A binder for this site has to solve two chemical problems at once: pairing with an exposed β-strand edge whose backbone needs hydrogen-bond partners, and covering the greasy helix faces on either side, which are rimmed with charges. The target is a dienelactone hydrolase domain-containing protein from Alphaproteobacteria, and the binder is a 90-residue miniprotein. Every structure and binding verdict here comes from prediction, and none has been measured.

Target sequence: MQAFNPETGVEDIAATITHLRGMDICTGRVGAMGYCLGGLLAYLTATRTDSDASVGYYGVSISDRLDEAANITHPLMLHIAGKDQFVPPEAQAAMHAGLDDHPQVTLHDYPEDDHAFARPEGAHYNEKSAALANQRTRDFLKTHLG

Starting binder: MDDFLDLLLDFRPFPRLSPEERERILSSVPPEYRPVFEELLRFLDSLPPDIQRELFIVTGEEDLGIGVRFRSEDGAEFVIVAPLKKPKKR

Predicted structure:
Amino acid sequence: MQAFNPETGVEDIAATITHLRGMDICTGRVGAMGYCLGGLLAYLTATRTDSDASVGYYGVSISDRLDEAANITHPLMLHIAGKDQFVPPEAQAAMHAGLDDHPQVTLHDYPEDDHAFARPEGAHYNEKSAALANQRTRDFLKTHLG
Amino acid sequence: MDDFLDLLLDFRPFPRLSPEERERILSSVPPEYRPVFEELLRFLDSLPPDIQRELFIVTGEEDLGIGVRFRSEDGAEFVIVAPLKKPKKR
């Protein structure tokens, strides 16, 4: 995280999206997804780029950027770990207050899960919650990228 | 039917593109795609070097996709994915 600046990282992401979208062999649809800090980047990709669909898992610090939610014009799905040690209940409540009514945003709560519950080699891996989140992600991306 | 999104969603390591594997893949793609892949590799090399980037191709029965993975030294991962046009078949 100290070596990766989210603001600069989003600029690189946007440039990559533009490049991929312009390739003759691509359909023109571009999606994005990420975990933890990558989950914050997925949110910022949705607020700052023209990505066709974005998915974030247990993204950190999203509640600090809710003023950007009005910029979201393409589908965004966020998986929220309810017992996330890095995202306190107040931050989760703020995310819901800022995003629950947004027509492009879908929030999914996993009330018993900690950070990184979907990483198979992680200490907090929850097979049932991971399978559910991944199925939701698969259906979402198939709908908007396929 | 397998979907390239299923392979991507596992987040397991995709085959890493070593210099040798990049050349093998460029040699195996239809010749009309080769210049576009070379351009993509040059573009990725132009980005700041302090973030690890991996190029990977995802194949499945219905879909062919290309992805760029960004990876920080702290292990955070972000993936950008683009479906590829299917080759014409009749």

In the starting model, the binder's third strand pairs with the target's backbone at Gly31, Met33 and Tyr35. Its first helix lies against target Arg138 and Leu141, and its third helix covers target residues from Ala15 to Ile25. Each trial mutates the best design so far and is compared with it.

Trial 1 makes E73W/L84M. Binder Glu73 has no steady contact, while Leu84 rests on target Ile25 and Cys26. The pair is predicted to be tolerated, with no real gain, and is not kept. Trp73 reaches the target's Met1 and Met84 holds only Ile25, so one hydrophobic contact may simply be traded for another.

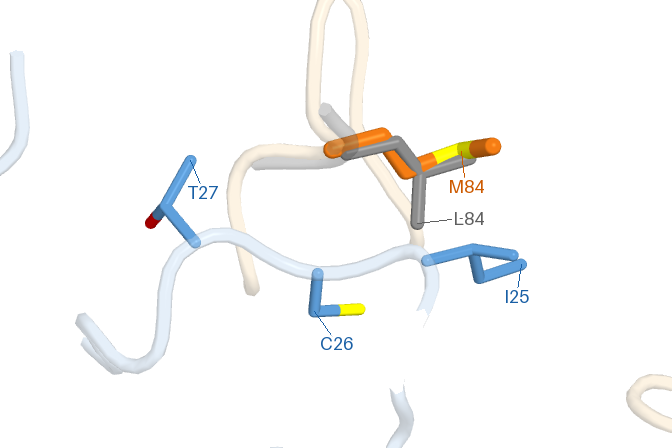
L84M beside target Ile25, Cys26 and Thr27, with the old side chain gray, the new one orange and target residues blue. Here and below, any dashes link polar atoms that lie close in one sampled model; the text counts only contacts that most of the models share.

Trial 2 introduces A82F/K85Y. Binder Ala82 touches target Leu20, and Lys85 lies along target Asp24 to Thr27, hydrogen-bonding to the backbone. The prediction is that this is severely damaging. No reliable bound arrangement emerges, so there are no new contacts to read, though a ring may well not fit where alanine sat.

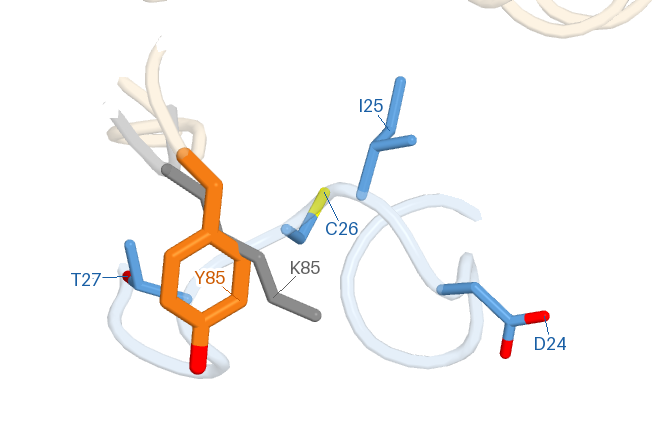
K85Y with target Asp24, Ile25, Cys26 and Thr27.

Trial 3 tests L9F/F14R. Binder Leu9 packs against target Met33 and Arg138, whereas Phe14 has no lasting partner. These mutations are predicted to be advantageous and are carried forward. Phe9 keeps both contacts and adds target Asn134 and Thr137, while Arg14 stays unengaged. Fuller coverage by the ring is a plausible cause, although the two changes are not separated.

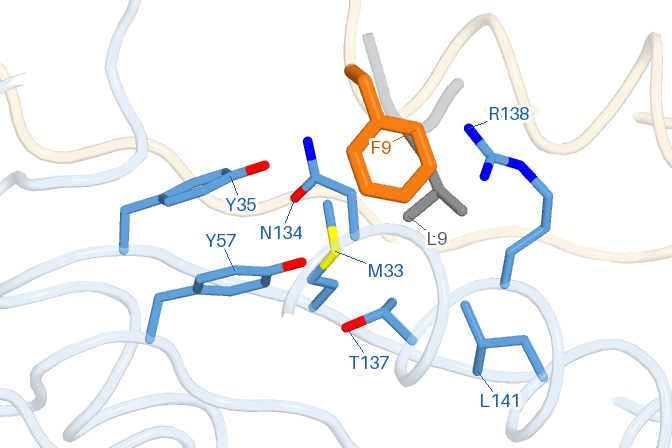
L9F among target Met33, Tyr35, Tyr57, Asn134, Thr137, Arg138 and Leu141.

In trial 4, the mutations are L5D/F78Y. Binder Leu5 lies on target Arg138, Leu141 and Lys142, and Phe78 fills a pocket that includes target Ile13, Leu41 and Ala42. The result is predicted to be damaging. Asp5 forms a salt bridge with Arg138, but binder Asp6 loses its own, and Tyr78 hydrogen-bonds to target Thr45. The new polar bonds probably cannot repay the lost leucine packing or the cost of burying a hydroxyl.

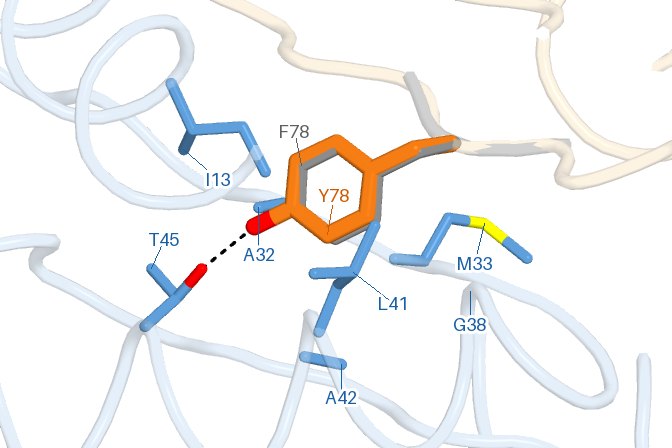
F78Y with target Ile13, Ala32, Met33, Gly38, Leu41, Ala42 and Thr45.

Trial 5 combines F37G/D74V/E77M. Binder Phe37 touches target Ile25, Asp74 touches target Ala3, and Glu77 pairs with the target's Tyr35 backbone and forms a salt bridge with its Arg119. This set is predicted to be damaging. Gly37 loses contact, Val74 only grazes the target, and Met77 keeps the strand pairing without the salt bridge. Glycine may also loosen the binder's helix.

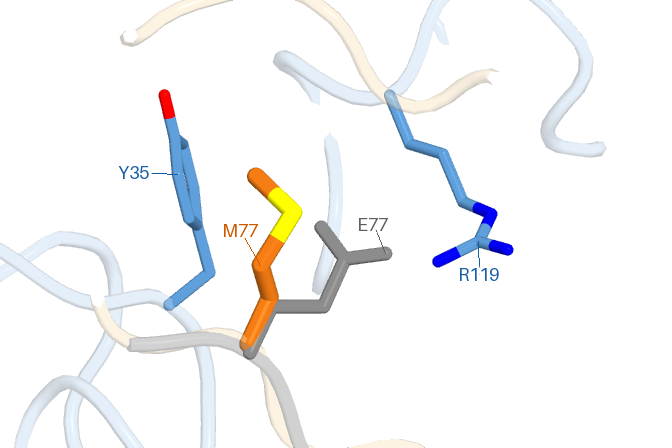
E77M beside target Tyr35 and Arg119.

Trial 6 brings L5E/F43L, replacing the leucine on target Arg138, Leu141 and Lys142 and the phenylalanine on target Ala15, Thr16 and His19. Here the mutations are predicted to be heavily damaging. The binder shifts, leaving Glu5 without a steady partner and Leu43 on target Met23, and the salt bridges from binder Asp2 and Asp6 disappear. Weakening both flanks together likely unseats it.

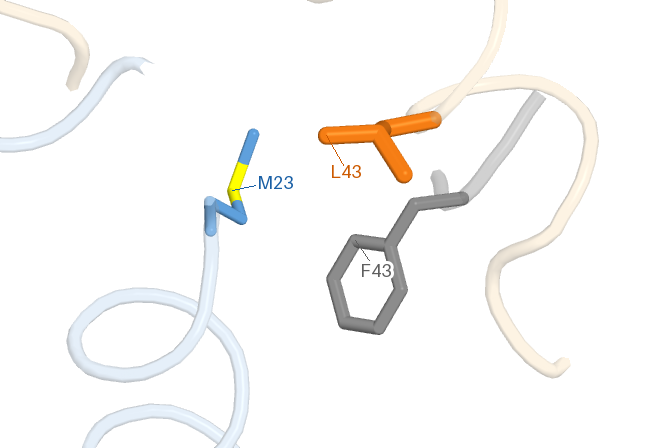
F43L near target Met23, with the old binder laid onto the new pose.

Trial 7 makes L47N/F70I. Binder Leu47 leans on target Asp12, and Phe70 on target Thr16. The modelled effect is damaging. Asn47 loses contact and Ile70 merely brushes target Asp12 and Ile13. Binder Arg53 gains a salt bridge with Asp12, which apparently does not replace the lost packing.

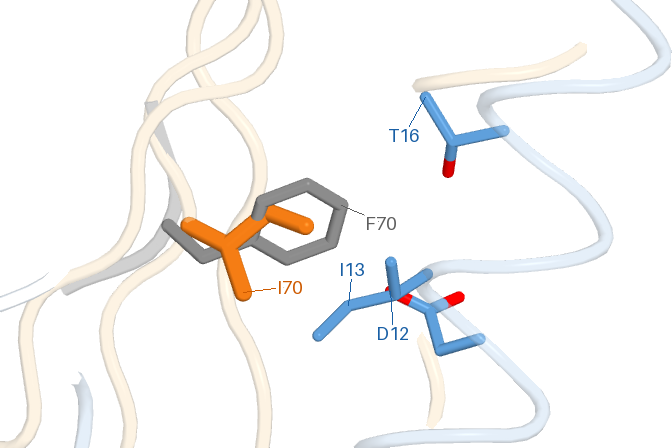
F70I with target Asp12, Ile13 and Thr16.

For trial 8, the changes are F37L/A82V/L84K. Binder Phe37 and Leu84 both touch target Ile25, Leu84 also meets Cys26, and Ala82 faces target Leu20. Together they are predicted to be strongly damaging. Leu37 and Lys84 scarcely reach Ile25, while Val82 adds target Cys26 and Val30. Extra contacts can signal crowding, and either that or the uncovering of Ile25 could be responsible.

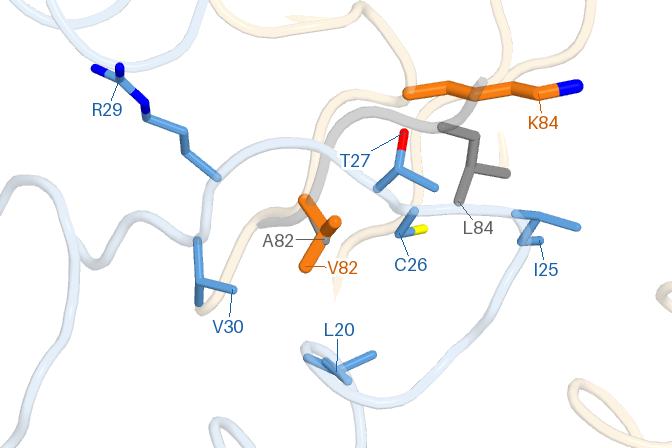
A82V and L84K with target Leu20, Ile25, Cys26, Thr27, Arg29 and Val30.

Trial 9 tests L8T/I66L, where binder Leu8 covers target Met33 and Ile66 touches target Met23. These, too, are predicted to be damaging. Thr8 makes no steady contact, Leu66 makes only glancing ones, and binder Leu5 slips off target Arg138 and Leu141. A short polar residue may seat the first helix less well.

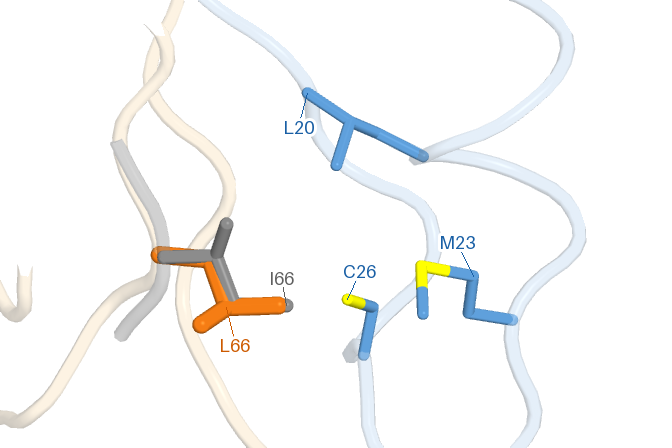
I66L near target Leu20, Met23 and Cys26.

Trial 10 introduces R22A/V36S/P83R. Binder Arg22 has no steady contact, Val36 touches target Met23 and Ile25, and Pro83 bonds to the target's Thr27 backbone while touching its Arg29 and Leu145. The trio is predicted to be tolerated, leaving the best design so far in place. Ala22 stays unengaged and Ser36 keeps only Ile25. Arg83 adds hydrogen bonds to the target backbone but approaches the like charge of target Lys142, so gains and losses may cancel.

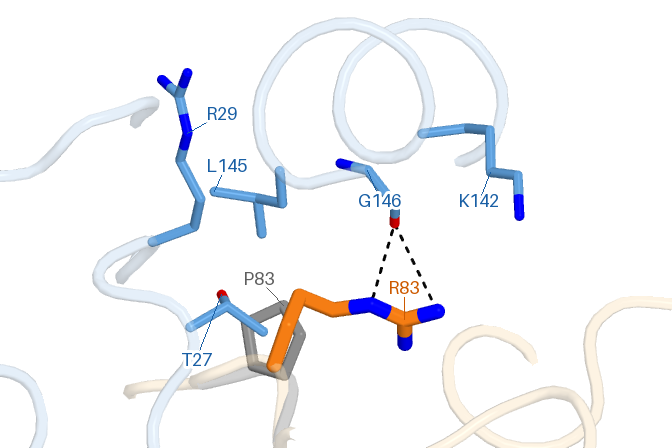
P83R with target Thr27, Arg29, Lys142, Leu145 and Gly146.

Trial 11 combines L40V/I51V/E73K. Binder Leu40 spans target His19, Leu20 and Met23, Ile51 touches target Phe4, and Glu73 has no partner. The combination is predicted to be damaging. Val40 retains only Met23, and neither Val51 nor Lys73 holds a contact. Each valine is one carbon shorter than its predecessor, which probably leaves gaps.

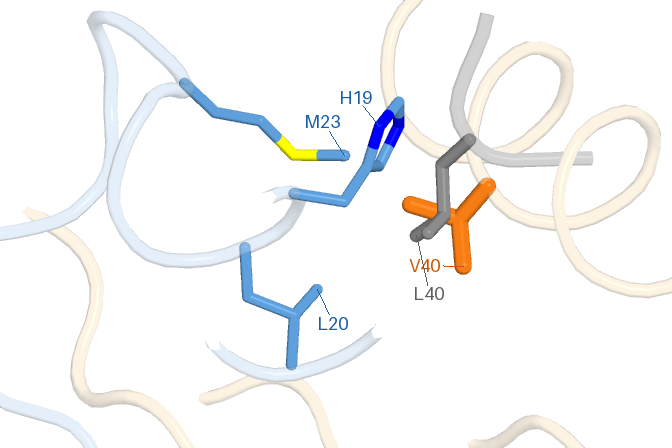
L40V beside target His19, Leu20 and Met23.

In trial 12, P49S/F78I changes a proline with no steady contact and the phenylalanine in the pocket around target Ile13, Leu41 and Ala42. The pair is predicted to be advantageous and becomes the best design so far. Ser49 hydrogen-bonds to target Asp12, and Ile78 still fills part of the pocket, while binder Ile80 gains target Ala32. The new polar bonds could explain the gain, as could a strand-friendly isoleucine that stays nonpolar, unlike the earlier tyrosine.

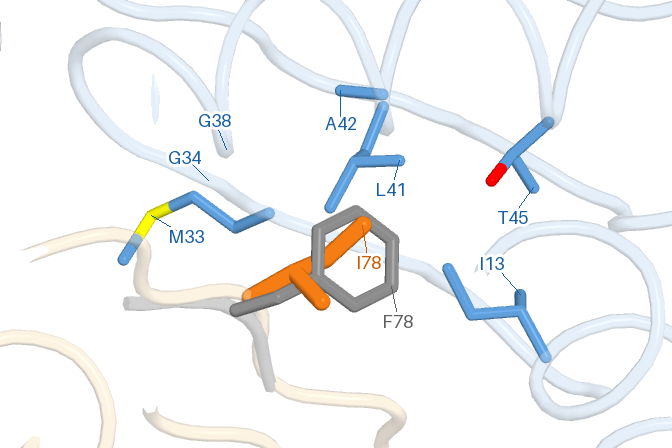
F78I among target Ile13, Met33, Gly34, Gly38, Leu41, Ala42 and Thr45.

Trial 13 makes P48R/P83K. Binder Pro48 grazes target Asp12, and Pro83 sits on target Thr27, Arg29 and Leu145. Both together are predicted to be tolerated, and neither is retained here. Arg48 likewise only grazes Asp12, while Lys83 keeps the Thr27 backbone bond and loses the other partners. As with arginine, position 83 seems permissive while that bond survives.

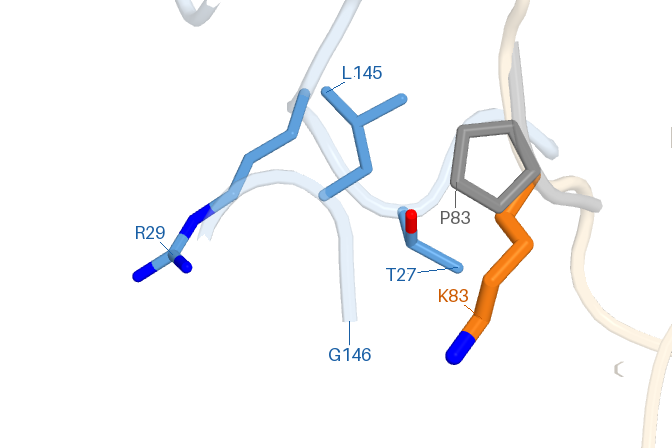
P83K with target Thr27, Arg29, Leu145 and Gly146.

Trial 14 tests F11Y/E39L/K85S. Binder Phe11 touches target Tyr35, Arg119 and Pro120, Glu39 skims target His19, and Lys85 runs along target Asp24 to Thr27. The prediction is a damaging change. Tyr11 hydrogen-bonds to Tyr35 but loses Arg119, Leu39 still only skims His19, and Ser85 bonds to Ile25 without the lysine's packing. Again, hydrogen bonds appear a poor exchange for covered surface.

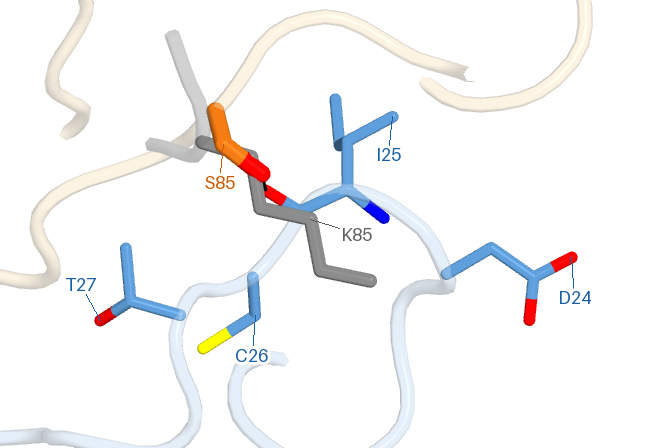
K85S beside target Asp24, Ile25, Cys26 and Thr27.

Trial 15 introduces E39D/V81F. Binder Glu39 lightly touches target His19, and Val81 pairs with and rests on target Gly31. The pair is predicted to be tolerated and is set aside. Asp39 remains marginal, while Phe81 extends to target Ala32, Met33, Leu141 and Leu145. Losses elsewhere, including binder Ile80 on target Leu20, may offset that reach.

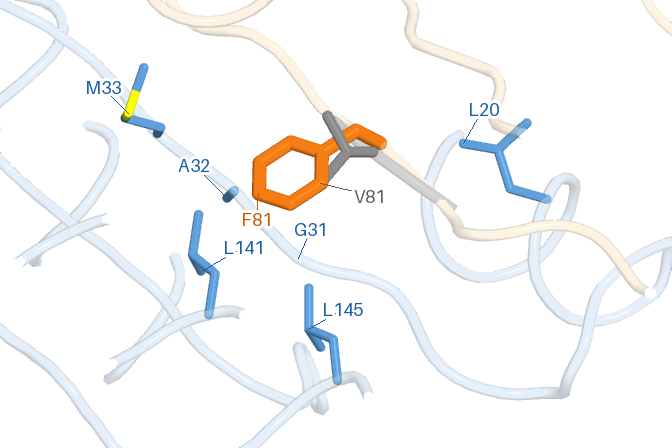
V81F with target Leu20, Gly31, Ala32, Met33, Leu141 and Leu145.

Trial 16 brings D6R/L47K. Binder Asp6 forms a salt bridge with target Arg138, and Leu47 leans on target Asp12. This exchange is predicted to be damaging. Arg6 has no steady contact, as expected of a positive charge facing arginine. Lys47 forms a salt bridge with Asp12, but binder Ser49 loses a hydrogen bond there, so the new pairing probably buys little.

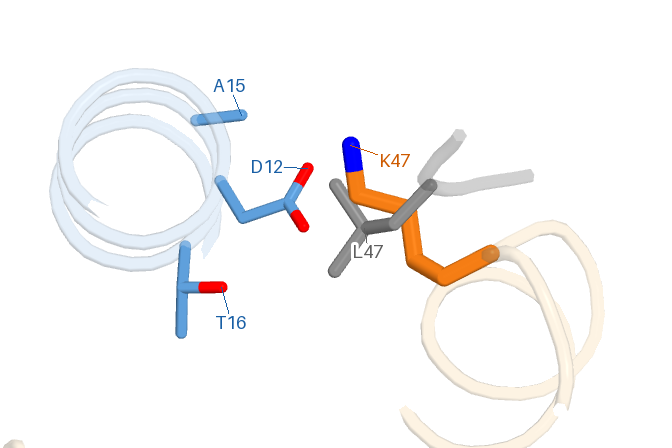
L47K near target Asp12, Ala15 and Thr16.

Trial 17 combines F9L/S46K/A82Q. Binder Phe9 covers target Met33, Asn134, Thr137 and Arg138, Ser46 has no partner, and Ala82 touches target Leu20. The outcome is predicted to be severely damaging. Leu9 keeps the same partners and Lys46 finds none, but Gln82 leaves Leu20 for target Cys26, Arg29 and Val30. Every enlargement at position 82 has accompanied a large loss, suggesting tight space, though none was tested alone.

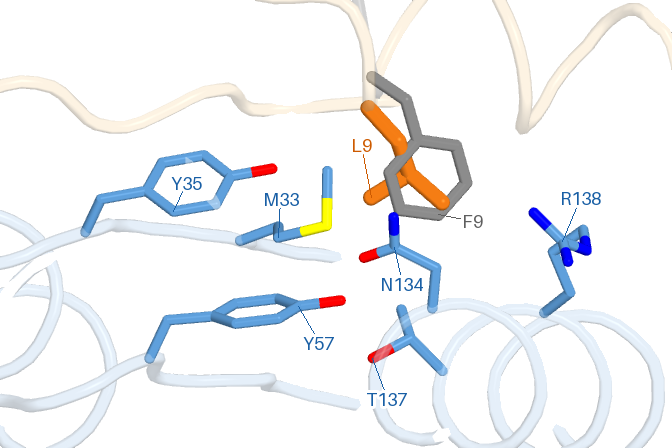
F9L with target Met33, Tyr35, Tyr57, Asn134, Thr137 and Arg138.

Trial 18 makes P48R/I57Y/V81F. Binder Pro48 grazes target Asp12, Ile57 has no steady contact, and Val81 sits on target Gly31. The set is predicted to be advantageous and is carried forward. Arg48 now forms a salt bridge with target Glu11 and a backbone hydrogen bond to Asp12, Phe81 reaches target Leu141 and Leu145, and Tyr57 stays off the interface. P48R and V81F each appeared earlier in neutral pairs, so the gain may need their combination or an indirect effect of Tyr57.

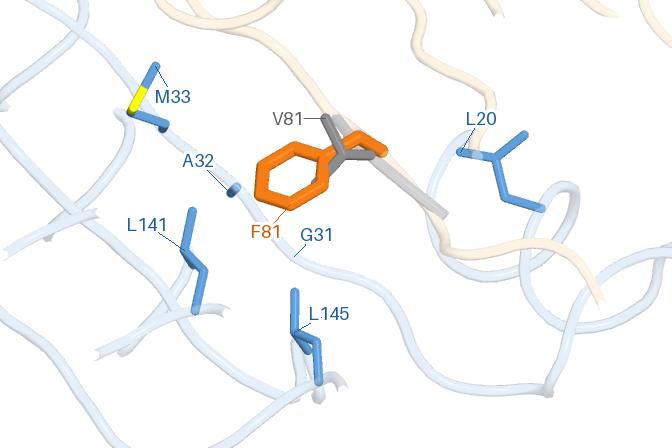
V81F among target Leu20, Gly31, Ala32, Met33, Leu141 and Leu145.

Trial 19 tests L5F/T59K. Binder Leu5 lies on target Arg138, Leu141 and Lys142, while Thr59 has no steady contact. These mutations are predicted to be damaging. Lys59 finds no partner, Phe5 loses Arg138, and binder Asp2 loses its salt bridges to Arg138 and Lys142. Alongside the acidic replacements, this suggests that position 5 depends on shape as well as hydrophobicity.

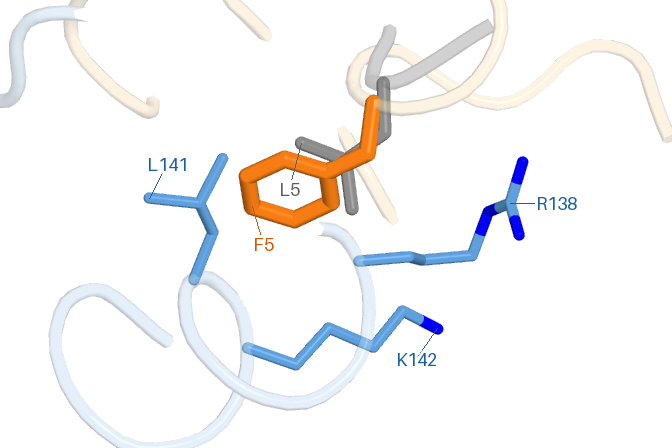
L5F beside target Arg138, Leu141 and Lys142.

The overall best design comes from trial 18 and carries L9F/F14R/P48R/P49S/I57Y/F78I/V81F. It is predicted to bind far better than the starting design, with a confidently modelled interface.

Final binder: MDDFLDLLFDFRPRPRLSPEERERILSSVPPEYRPVFEELLRFLDSLRSDIQRELFYVTGEEDLGIGVRFRSEDGAEIVIFAPLKKPKKR

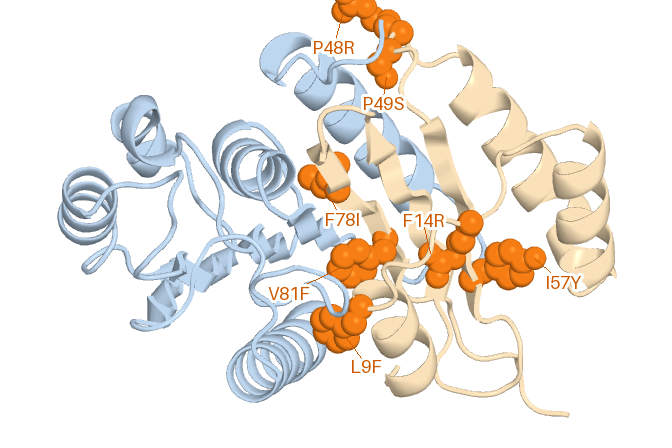
The whole final complex, with the target pale blue, the binder pale orange and side chains that differ from the start as orange spheres.

The predictions favor a binder that pairs its strand with target Gly31, Met33 and Tyr35 and packs nonpolar side chains on both sides. Along that strand, they favor isoleucine at binder positions 78 and 80, phenylalanine at 81 in the final context, and a small alanine at 82. On one flank, binder Leu5, Leu8 and Phe9 cover target Met33 and the helix bearing Leu141. On the other, binder Leu40, Phe43, Phe70 and Leu84 cover the stretch from target Ala15 to Cys26, with Lys85 lying alongside.

Polar groups are favored at the rim: binder Asp2 and Asp6 facing target Arg138 and Lys142, Glu77 facing target Arg119, and Arg48 and Ser49 facing target Glu11 and Asp12. Since the mutations came in groups, these individual preferences remain inferences. The predictions argue against enlarging position 82, replacing Leu5, shortening the hydrophobic side chains on the flanks, reversing the charge at position 6, or giving up close packing for a hydrogen bond or salt bridge.